# A minibinder on the helical face of a VRR-NUC domain

The binder covered a mostly helical surface on a bacterial VRR-NUC domain-containing protein. There, exposed aromatic and aliphatic side chains lay among charged and polar ones, with the target's amino-terminal segment along one edge. Facing them was the five-stranded sheet of a 91-residue minibinder.

Target sequence: MAKQERLTEERVQINIVDYLKLQYPSALYTATMGGQFQRHYSQRLKAKRTGYLKGVSDLLIFEPNETYYGLFIELKKDKKSYPTKEQKIFIENALKRGYYAICCKGFDHCREIIDKYFNNEL

Starting binder: SNINYMGPYSNLDEDGNEVVNAIVHMPKSRVADLEARLKAVFGPELSLTKIRGGRVIVSVLLAPDQPVEDLERRLDDAVRAALAAIDRKYQ

Predicted starting complex, target first:
């Protein structure tokens, strides 16, 4: 019980955003707030009709590097969490269009990917 | 001193162990001093990992029954004390 409350996907994402603010303060990025406000049918319908794409990654970083136009991150709190079918499809479609897109599992994995991206090592 | 750091924050390490981390900006030549000072406080539960840009991840294992907030406070206090001492040493 107490261990499960210490680490959540939300907490990991907060820590990643803090890392971006510290290490890459001029970077342009946004969270997408995916399913956060889509619990009801009417909310899901409005989101879809206003252009929400099911499966969009949690964090969209619009900083190009030498190889890619941007970095899209589907974030999971740990190695035991997996992306949904729609999340995998979004990642695949982003890769085909010249973005780097990946499912990151935990803070350390995500931080390493971000650093590699900004240093042109992906 | 011009300490630039992030944390403390809880995390899982690559083996799935619970840890409390901090990320510190520090010149490469001073990292061994930082590690020695922090190991004096935390012993074998402490580890350091150098990452790019003059950054060091400081990591301390969290015991199963230990409140995370207590370790976060202890780590914050220890890092700040170590950095202040290092700044005075290398003025």
């Amino acid at each position: 019980m107490a261990k499960q409350e210490r680490l959540t996907e939300e907490r990991v994402q907060i820590n990643i955003v803090d890392y971006l603010k510290l290490q890459y303060p001029s970077a342009l990025y946004t969270a997408t707030m995916g399913g956060q406000f889509q619990r009801h049918y009417s909310q899901r319908l409005k989101a879809k009709r206003t252009g929400y794409l099911k499966g969009v990654s949690d964090l969209l970083i619009f900083e190009p590097n030498e190889t890619y136009y941007g970095l899209f991150i589907e974030l999971k709190k740990d190695k035991k969490s997996y992306p949904t079918k729609e999340q995998k499809i979004f990642i695949e479609n982003a890769l085909k269009r010249g973005y780097y897109a990946i499912c990151c599992k935990g803070f350390d994995h995500c931080r390493e990917i971000i650093d590699k991206y900004f240093n042109n090592e992906l | 001193s011009n300490i630039n750091y992030m944390g403390p924050y809880s995390n899982l390490d690559e083996d799935g162990n619970e840890v409390v981390n901090a990320i510190v900006h520090m010149p490469k030549s001073r990292v061994a001093d930082l590690e020695a000072r922090l190991k004096a406080v935390f012993g074998p539960e402490l580890s350091l990992t150098k990452i790019r840009g003059g950054r060091v991840i400081v990591s301390v294992l969290l015991a199963p029954d230990q409140p995370v907030e207590d370790l976060e406070r202890r780590l914050d206090d220890a890092v700040r004390a170590a950095l202040a001492a290092i700044d005075r040493k290398y003025q």

All structures here were computed, and every effect on binding is a model's judgement of the interface, not a measurement. Each trial made replacements in the template, the best binder up to that point, beginning with the starting sequence.

## The sheet and the central helices

Trial 1 combined M6L, I23V, I51Q and A63N, and was predicted to diminish binding. The binder's Met6 had rested on target Asn15, Asp18, Tyr19 and Phe107, its Ile23 on the two aromatic rings, and its Ile51 on Arg111. The variant could not be placed reliably, perhaps because three nonpolar contacts were altered together.

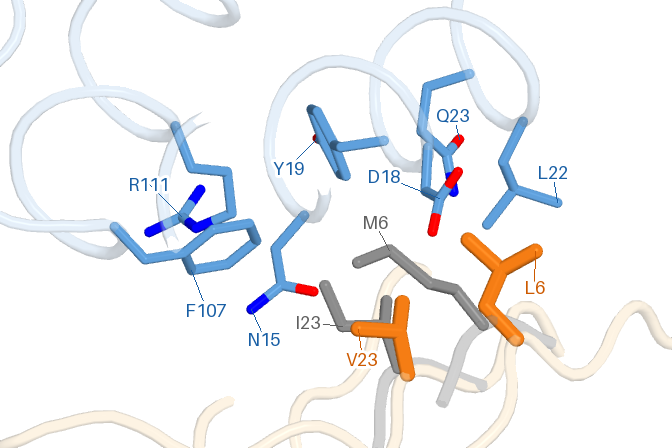
M6L and I23V laid onto the earlier pose near target Tyr19 and Phe107, with old side chains gray, new ones orange and target residues blue. Here and below, any dashes link polar atoms that lie close in one sampled model; the description keeps to bonds found in a majority of the models.

In trial 2, I51L with R74K reduced predicted binding. Binder Ile51, on strand 4, had leaned against target Arg111, while binder Arg74 had no lasting partner. The variant's position was uncertain, and the contacts did not explain why such conservative replacements mattered.

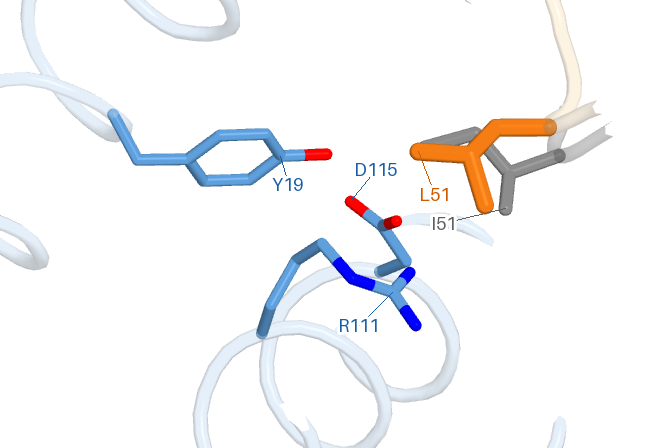
I51L beside target Tyr19, Arg111 and Asp115.

Y9H and N21H, in trial 3, were disfavored by the calculation. On strand 2, binder Tyr9 had covered target Asn15 and Phe107, whereas binder Asn21 only grazed Asp108. No dependable pose emerged; the smaller, more polar histidine may have been a poorer partner for the phenyl ring.

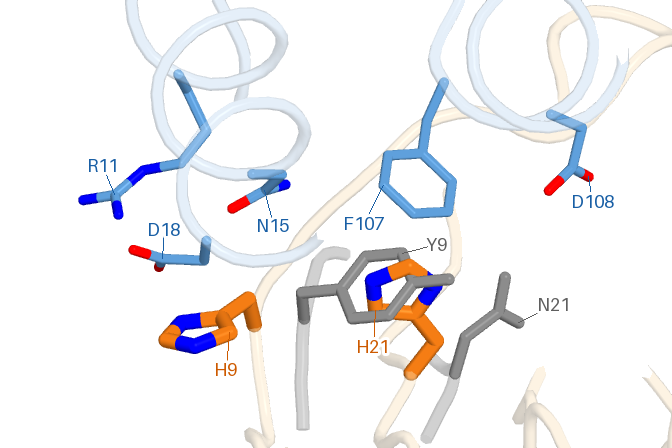
Y9H and N21H near target Asn15, Phe107 and Asp108.

Trial 4 introduced M6R, N11Y, E18R and I51Y, and the modelled interaction got weaker. The replacements put a charge at the binder's central methionine and removed the side chains that hydrogen-bonded to target Asp108 and paired with target Arg6. Any of these could have left the pose unresolved.

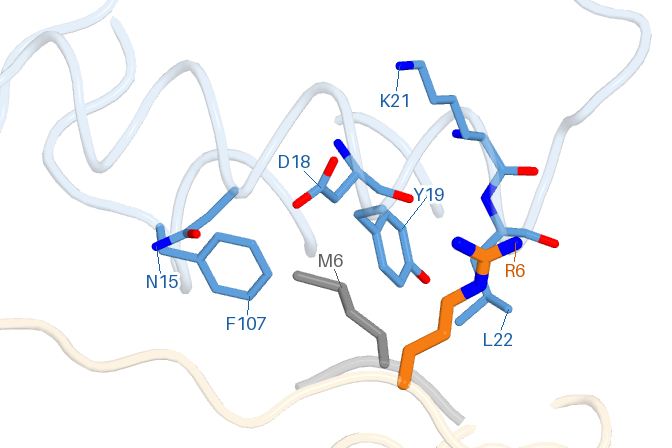
M6R laid onto the earlier pose among target Asp18, Tyr19, Leu22 and Phe107.

## The polar borders

With S10D, H25R, I51L and V79A, trial 5 improved predicted binding and became the template. Binder Ser10 had only brushed the target, but Asp10 formed a salt bridge with target Arg11, hydrogen-bonded to Asn15 and touched Leu7. Binder Leu51 kept the Arg111 contact, while positions 25 and 79 made no steady ones. A carboxylate near basic residues was the likeliest benefit, though it was not tested alone.

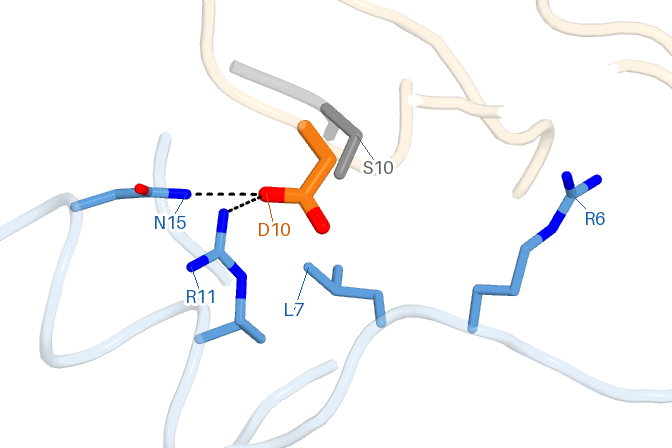
S10D with target Arg6, Leu7, Arg11 and Asn15.

Trial 6, R55A alone, was predicted to boost binding greatly and was carried forward. On strand 5, binder Arg55 had bonded to target Tyr19 and Asp115; alanine merely skimmed Gln23. The binder shifted, so that its Met6 regained target Asn15, its Asp10 switched from Arg11 to Arg6, and its Glu18 reached Lys3. Despite its attractive contacts, the long arginine had apparently held the sheet in a poorer position.

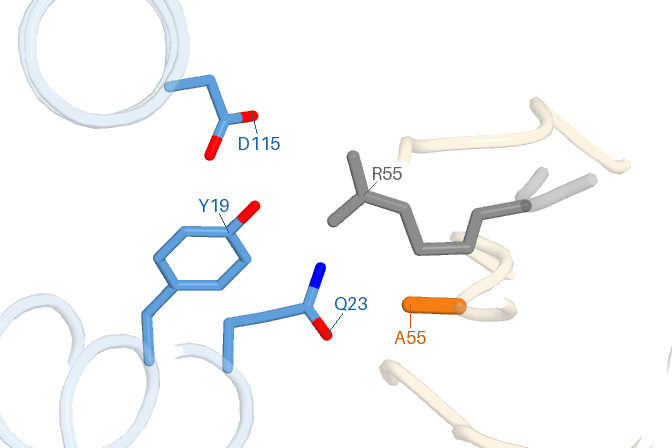
R55A near target Tyr19, Gln23 and Asp115.

G16A and I57K made the trial 7 variant much less likely to bind, by the model. Binder Ile57 had lain against target Arg111. Lysine paired with target Asp108 but brought positive charge close to Arg111, and binder Glu69 and Glu72 lost their bridges to Arg6. Repulsion was plausible, although Ala16, which made no steady contact, could also have contributed.

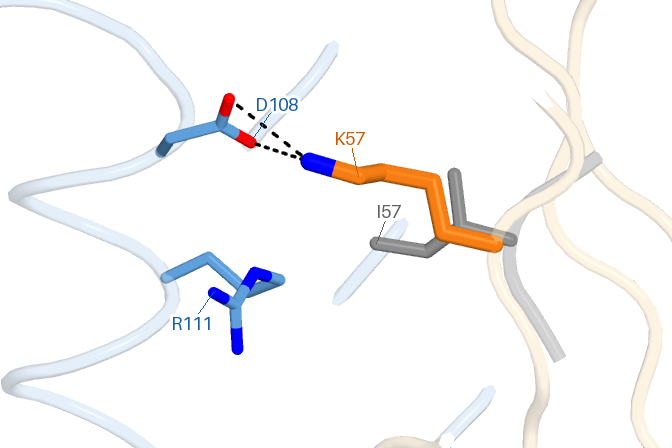
I57K beside target Asp108 and Arg111.

The calculation strongly disfavored I23M with G53T in trial 8. Binder Met23 touched the same target residues as the isoleucine had, Tyr19, Leu22 and Phe107, and Thr53 reached Asp115. However, binder Leu51 left Tyr19 and Arg52 lost its backbone hydrogen bond to Gln23. Either a more flexible residue at 23 or a bulkier loop may have unsettled the fit.

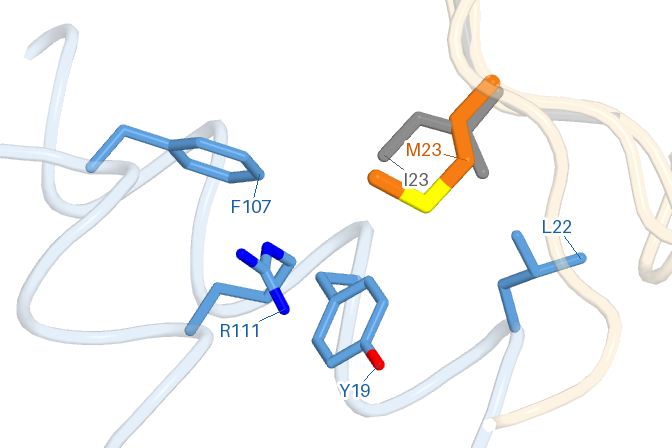
I23M against target Tyr19, Leu22 and Phe107.

## The hairpin of strands 2 and 3

Trial 9 tested G16W alone, and predicted binding fell sharply. Binder Gly16 had no steady target contact, yet the tryptophan variant could not be docked with confidence. Glycine may have allowed a backbone shape that side chains resist, which would also fit the alanine in trial 7.

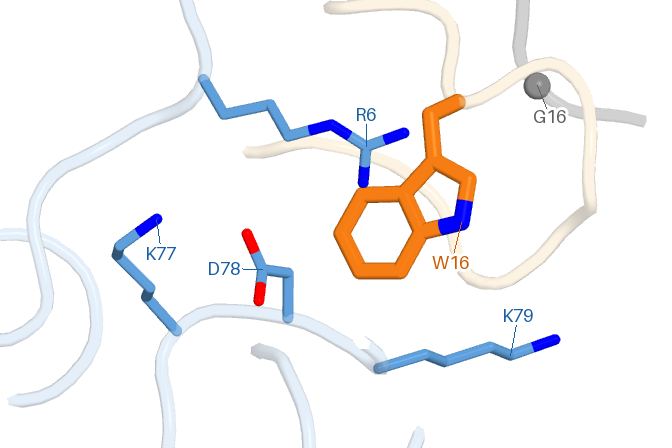
G16W with target Arg6, Lys77, Asp78 and Lys79.

D10S, N11R and L12P, in trial 10, greatly weakened the modelled interaction. Binder Arg11 turned a hydrogen bond with target Asp108 into a salt bridge, but Ser10 gave up the bridge to Arg6 and Pro12 lost contact with Leu7. Proline, lacking an amide hydrogen, may also have distorted the strand.

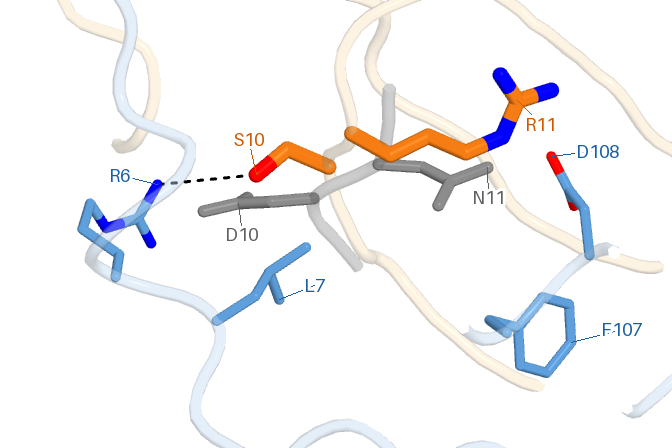
N11R and D10S near target Arg6, Leu7 and Asp108.

## Strand 1 and the aromatic patch

In trial 11, M6V, I57W, E69Y and E72D were predicted to diminish binding severely. Binder Met6 had stretched across the target from Asn15 to Leu22 and Phe107, a span probably beyond valine. Ile57 on target Arg111 and both glutamates paired with Arg6 changed too, so the unreliable pose had no single identifiable cause.

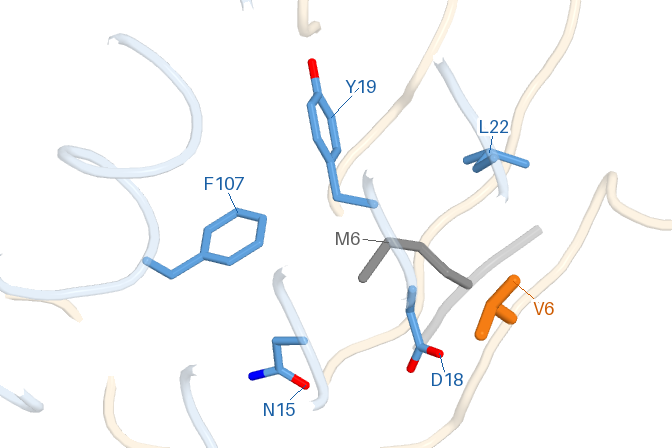
M6V among target Asn15, Asp18, Tyr19, Leu22 and Phe107.

N4R, E45A and L48M were favored by the calculation in trial 12, giving the next template. Binder Asn4 had scarcely reached target Leu22, whereas arginine lay along it and hydrogen-bonded to its backbone. Binder Arg25 also gained a bond to the Gln23 backbone. Positions 45 and 48 made no steady contact, so arginine's reach seemed the best explanation.

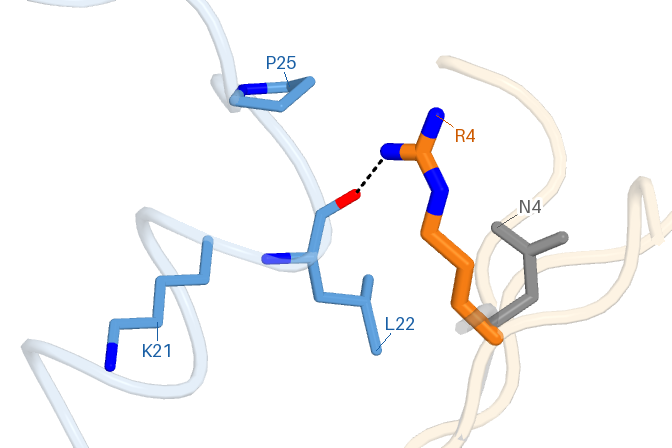
N4R near target Lys21, Leu22 and Pro25.

Trial 13 brought together Y9L, E18W and L62G, and predicted binding was greatly reduced. Binder Leu9 still touched target Asn15 and Phe107, Trp18 traded a salt bridge with Lys3 for packing against Lys3 and Arg6, and Gly62 lost a marginal contact. The contacts explained little, though leucine lacked the flat ring that may have suited Phe107.

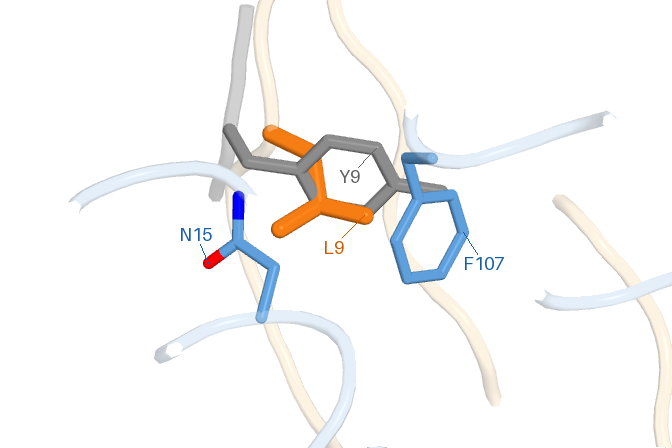
Y9L against target Asn15 and Phe107.

With Y9E, R52K, V68I and E72Q, the trial 14 variant was far less likely to bind, by the model, and its placement was uncertain. Binder Arg52 had engaged target Gln23, Asn119 and Glu121, and Val68 had touched Arg6. Replacing binder Tyr9 with a carboxylate beside nonpolar Phe107 was one plausible cost.

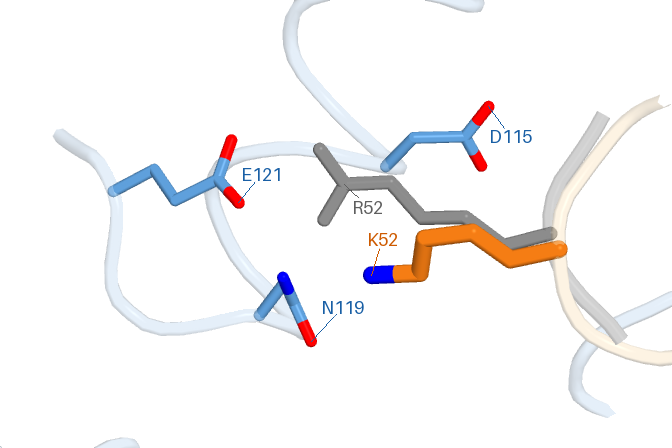
R52K laid onto the earlier pose near target Asp115, Asn119 and Glu121.

R4F and I23R, in trial 15, were heavily disfavored by the calculation. Both original side chains had touched target Leu22, with binder Ile23 also on Tyr19 and Phe107. The binder adopted another pose, in which both new residues met target Leu122. The nonpolar patch probably could not accommodate arginine's charge, and phenylalanine could not supply Arg4's hydrogen bond.

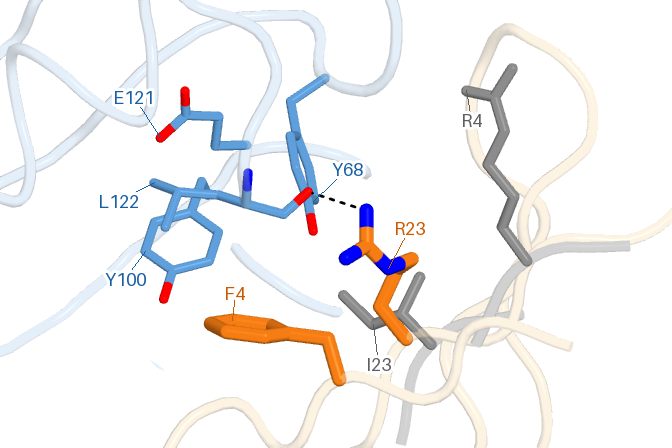
I23R and R4F near target Tyr100, Glu121 and Leu122, with the old binder laid onto the new pose.

Trial 16 combined Y9E, E18Y, I57M and E72N, and the modelled interaction got much weaker. The binder again lost its ring against target Phe107, along with the glutamate paired to Lys3; its Ile57 had only grazed Arg111. As with the previous Y9E variant, no trustworthy pose resulted.

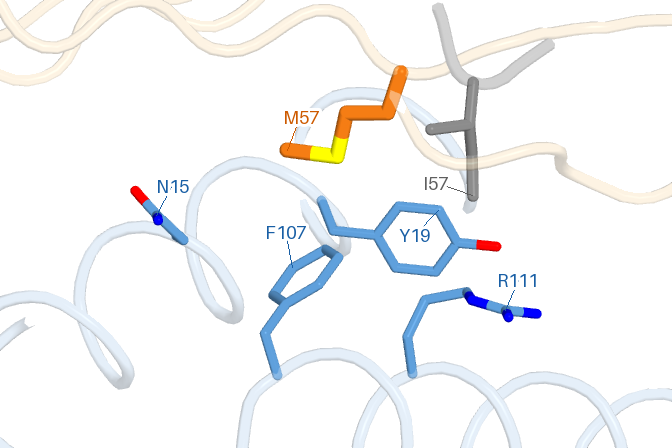
I57M near target Tyr19, Phe107 and Arg111.

## The rim of the interface

In trial 17, R25L with E69D reduced predicted binding. Binder Leu25 kept the packing on target Leu22 but lost arginine's hydrogen bonds to the backbone and side chain of Gln23. A new salt bridge from binder Asp69 to target Arg6 apparently did not compensate.

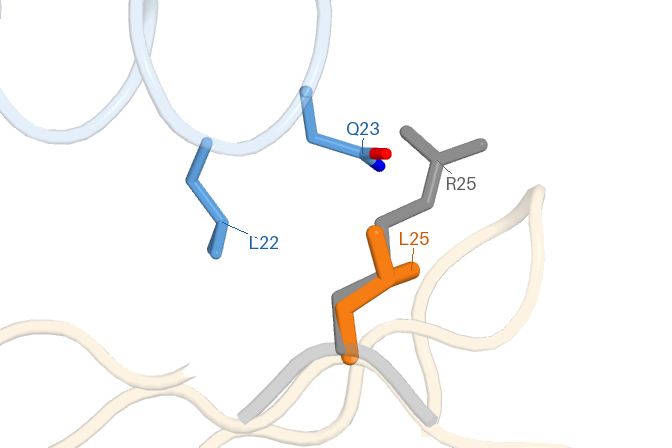
R25L beside target Leu22 and Gln23.

L12V and E18W, in trial 18, were predicted to boost binding and entered the template. Binder Trp18 gave up the salt bridge to target Lys3 and spread over Lys3, Gln4 and Leu7, while Val12 made only glancing contacts. The broad indole probably suited the aliphatic parts of those side chains, suggesting that the loss in trial 13 depended on its companion replacements.

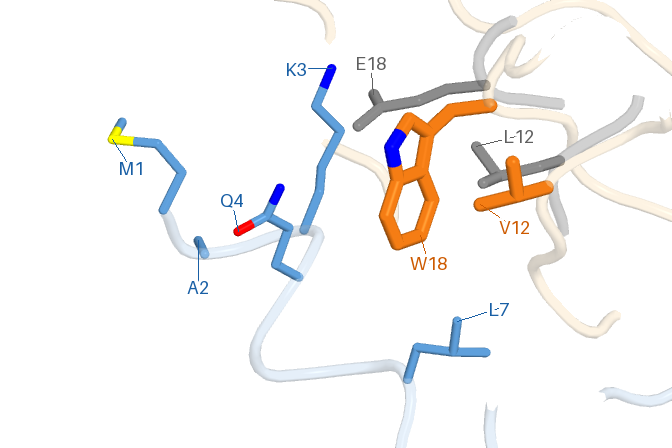
E18W and L12V near target Lys3, Gln4 and Leu7.

Trial 19, R52P, left predicted binding essentially unchanged and was not retained. Binder Pro52 preserved the backbone hydrogen bond to target Gln23 and touched Asp115 instead of Asn119. The arginine side chain therefore seemed dispensable.

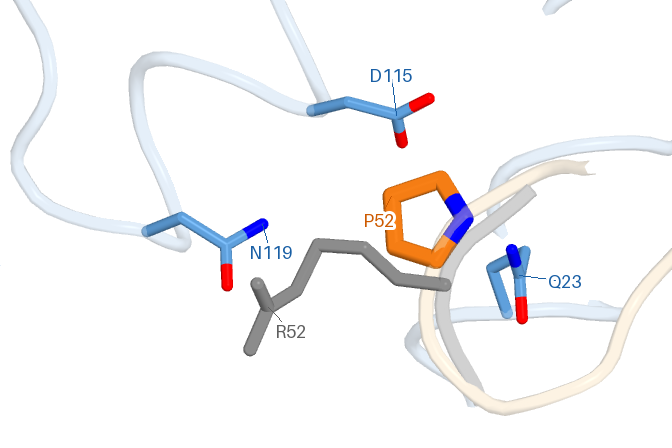
R52P near target Gln23, Asp115 and Asn119.

## The interface as a whole

The best design came from trial 18 and carried N4R, S10D, L12V, E18W, H25R, E45A, L48M, I51L, R55A and V79A. Its interface was confidently modelled, and its predicted binding far exceeded that of the starting binder.

Final binder: SNIRYMGPYDNVDEDGNWVVNAIVRMPKSRVADLEARLKAVFGPALSMTKLRGGAVIVSVLLAPDQPVEDLERRLDDAARAALAAIDRKYQ

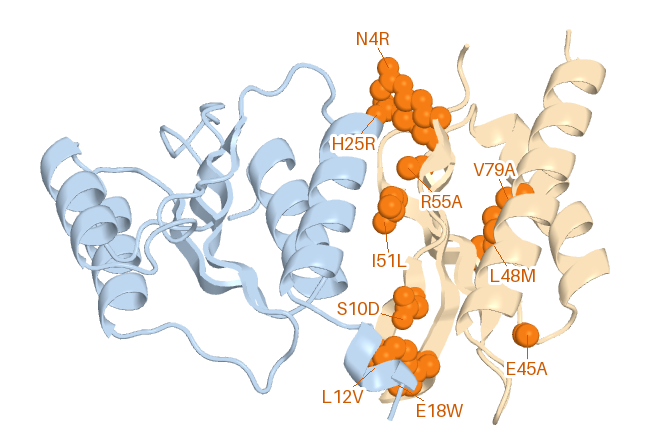
The final complex, with the target pale blue, the binder pale orange and side chains differing from the start as orange spheres.

The predictions favored a nonpolar center, with binder Met6, Tyr9, Ile23, Leu51 and Ile57 covering target Tyr19, Leu22, Phe107 and the stem of Arg111. Around it, they favored long hydrogen-bond donors at binder positions 4 and 25 for target Leu22 and Gln23, and a broad ring at 18 for the amino-terminal segment. Acidic binder residues at 10, 69 and 72 met target Arg6, and binder Asn11 bonded to Asp108. Most of these preferences were inferred from combined replacements.

The clearest single-replacement lessons were to keep binder position 55 small and to avoid bulk at Gly16. The calculations also argued against charges at binder positions 6, 9, 23 and 57, and against adding a salt bridge at the expense of the sheet's overall fit.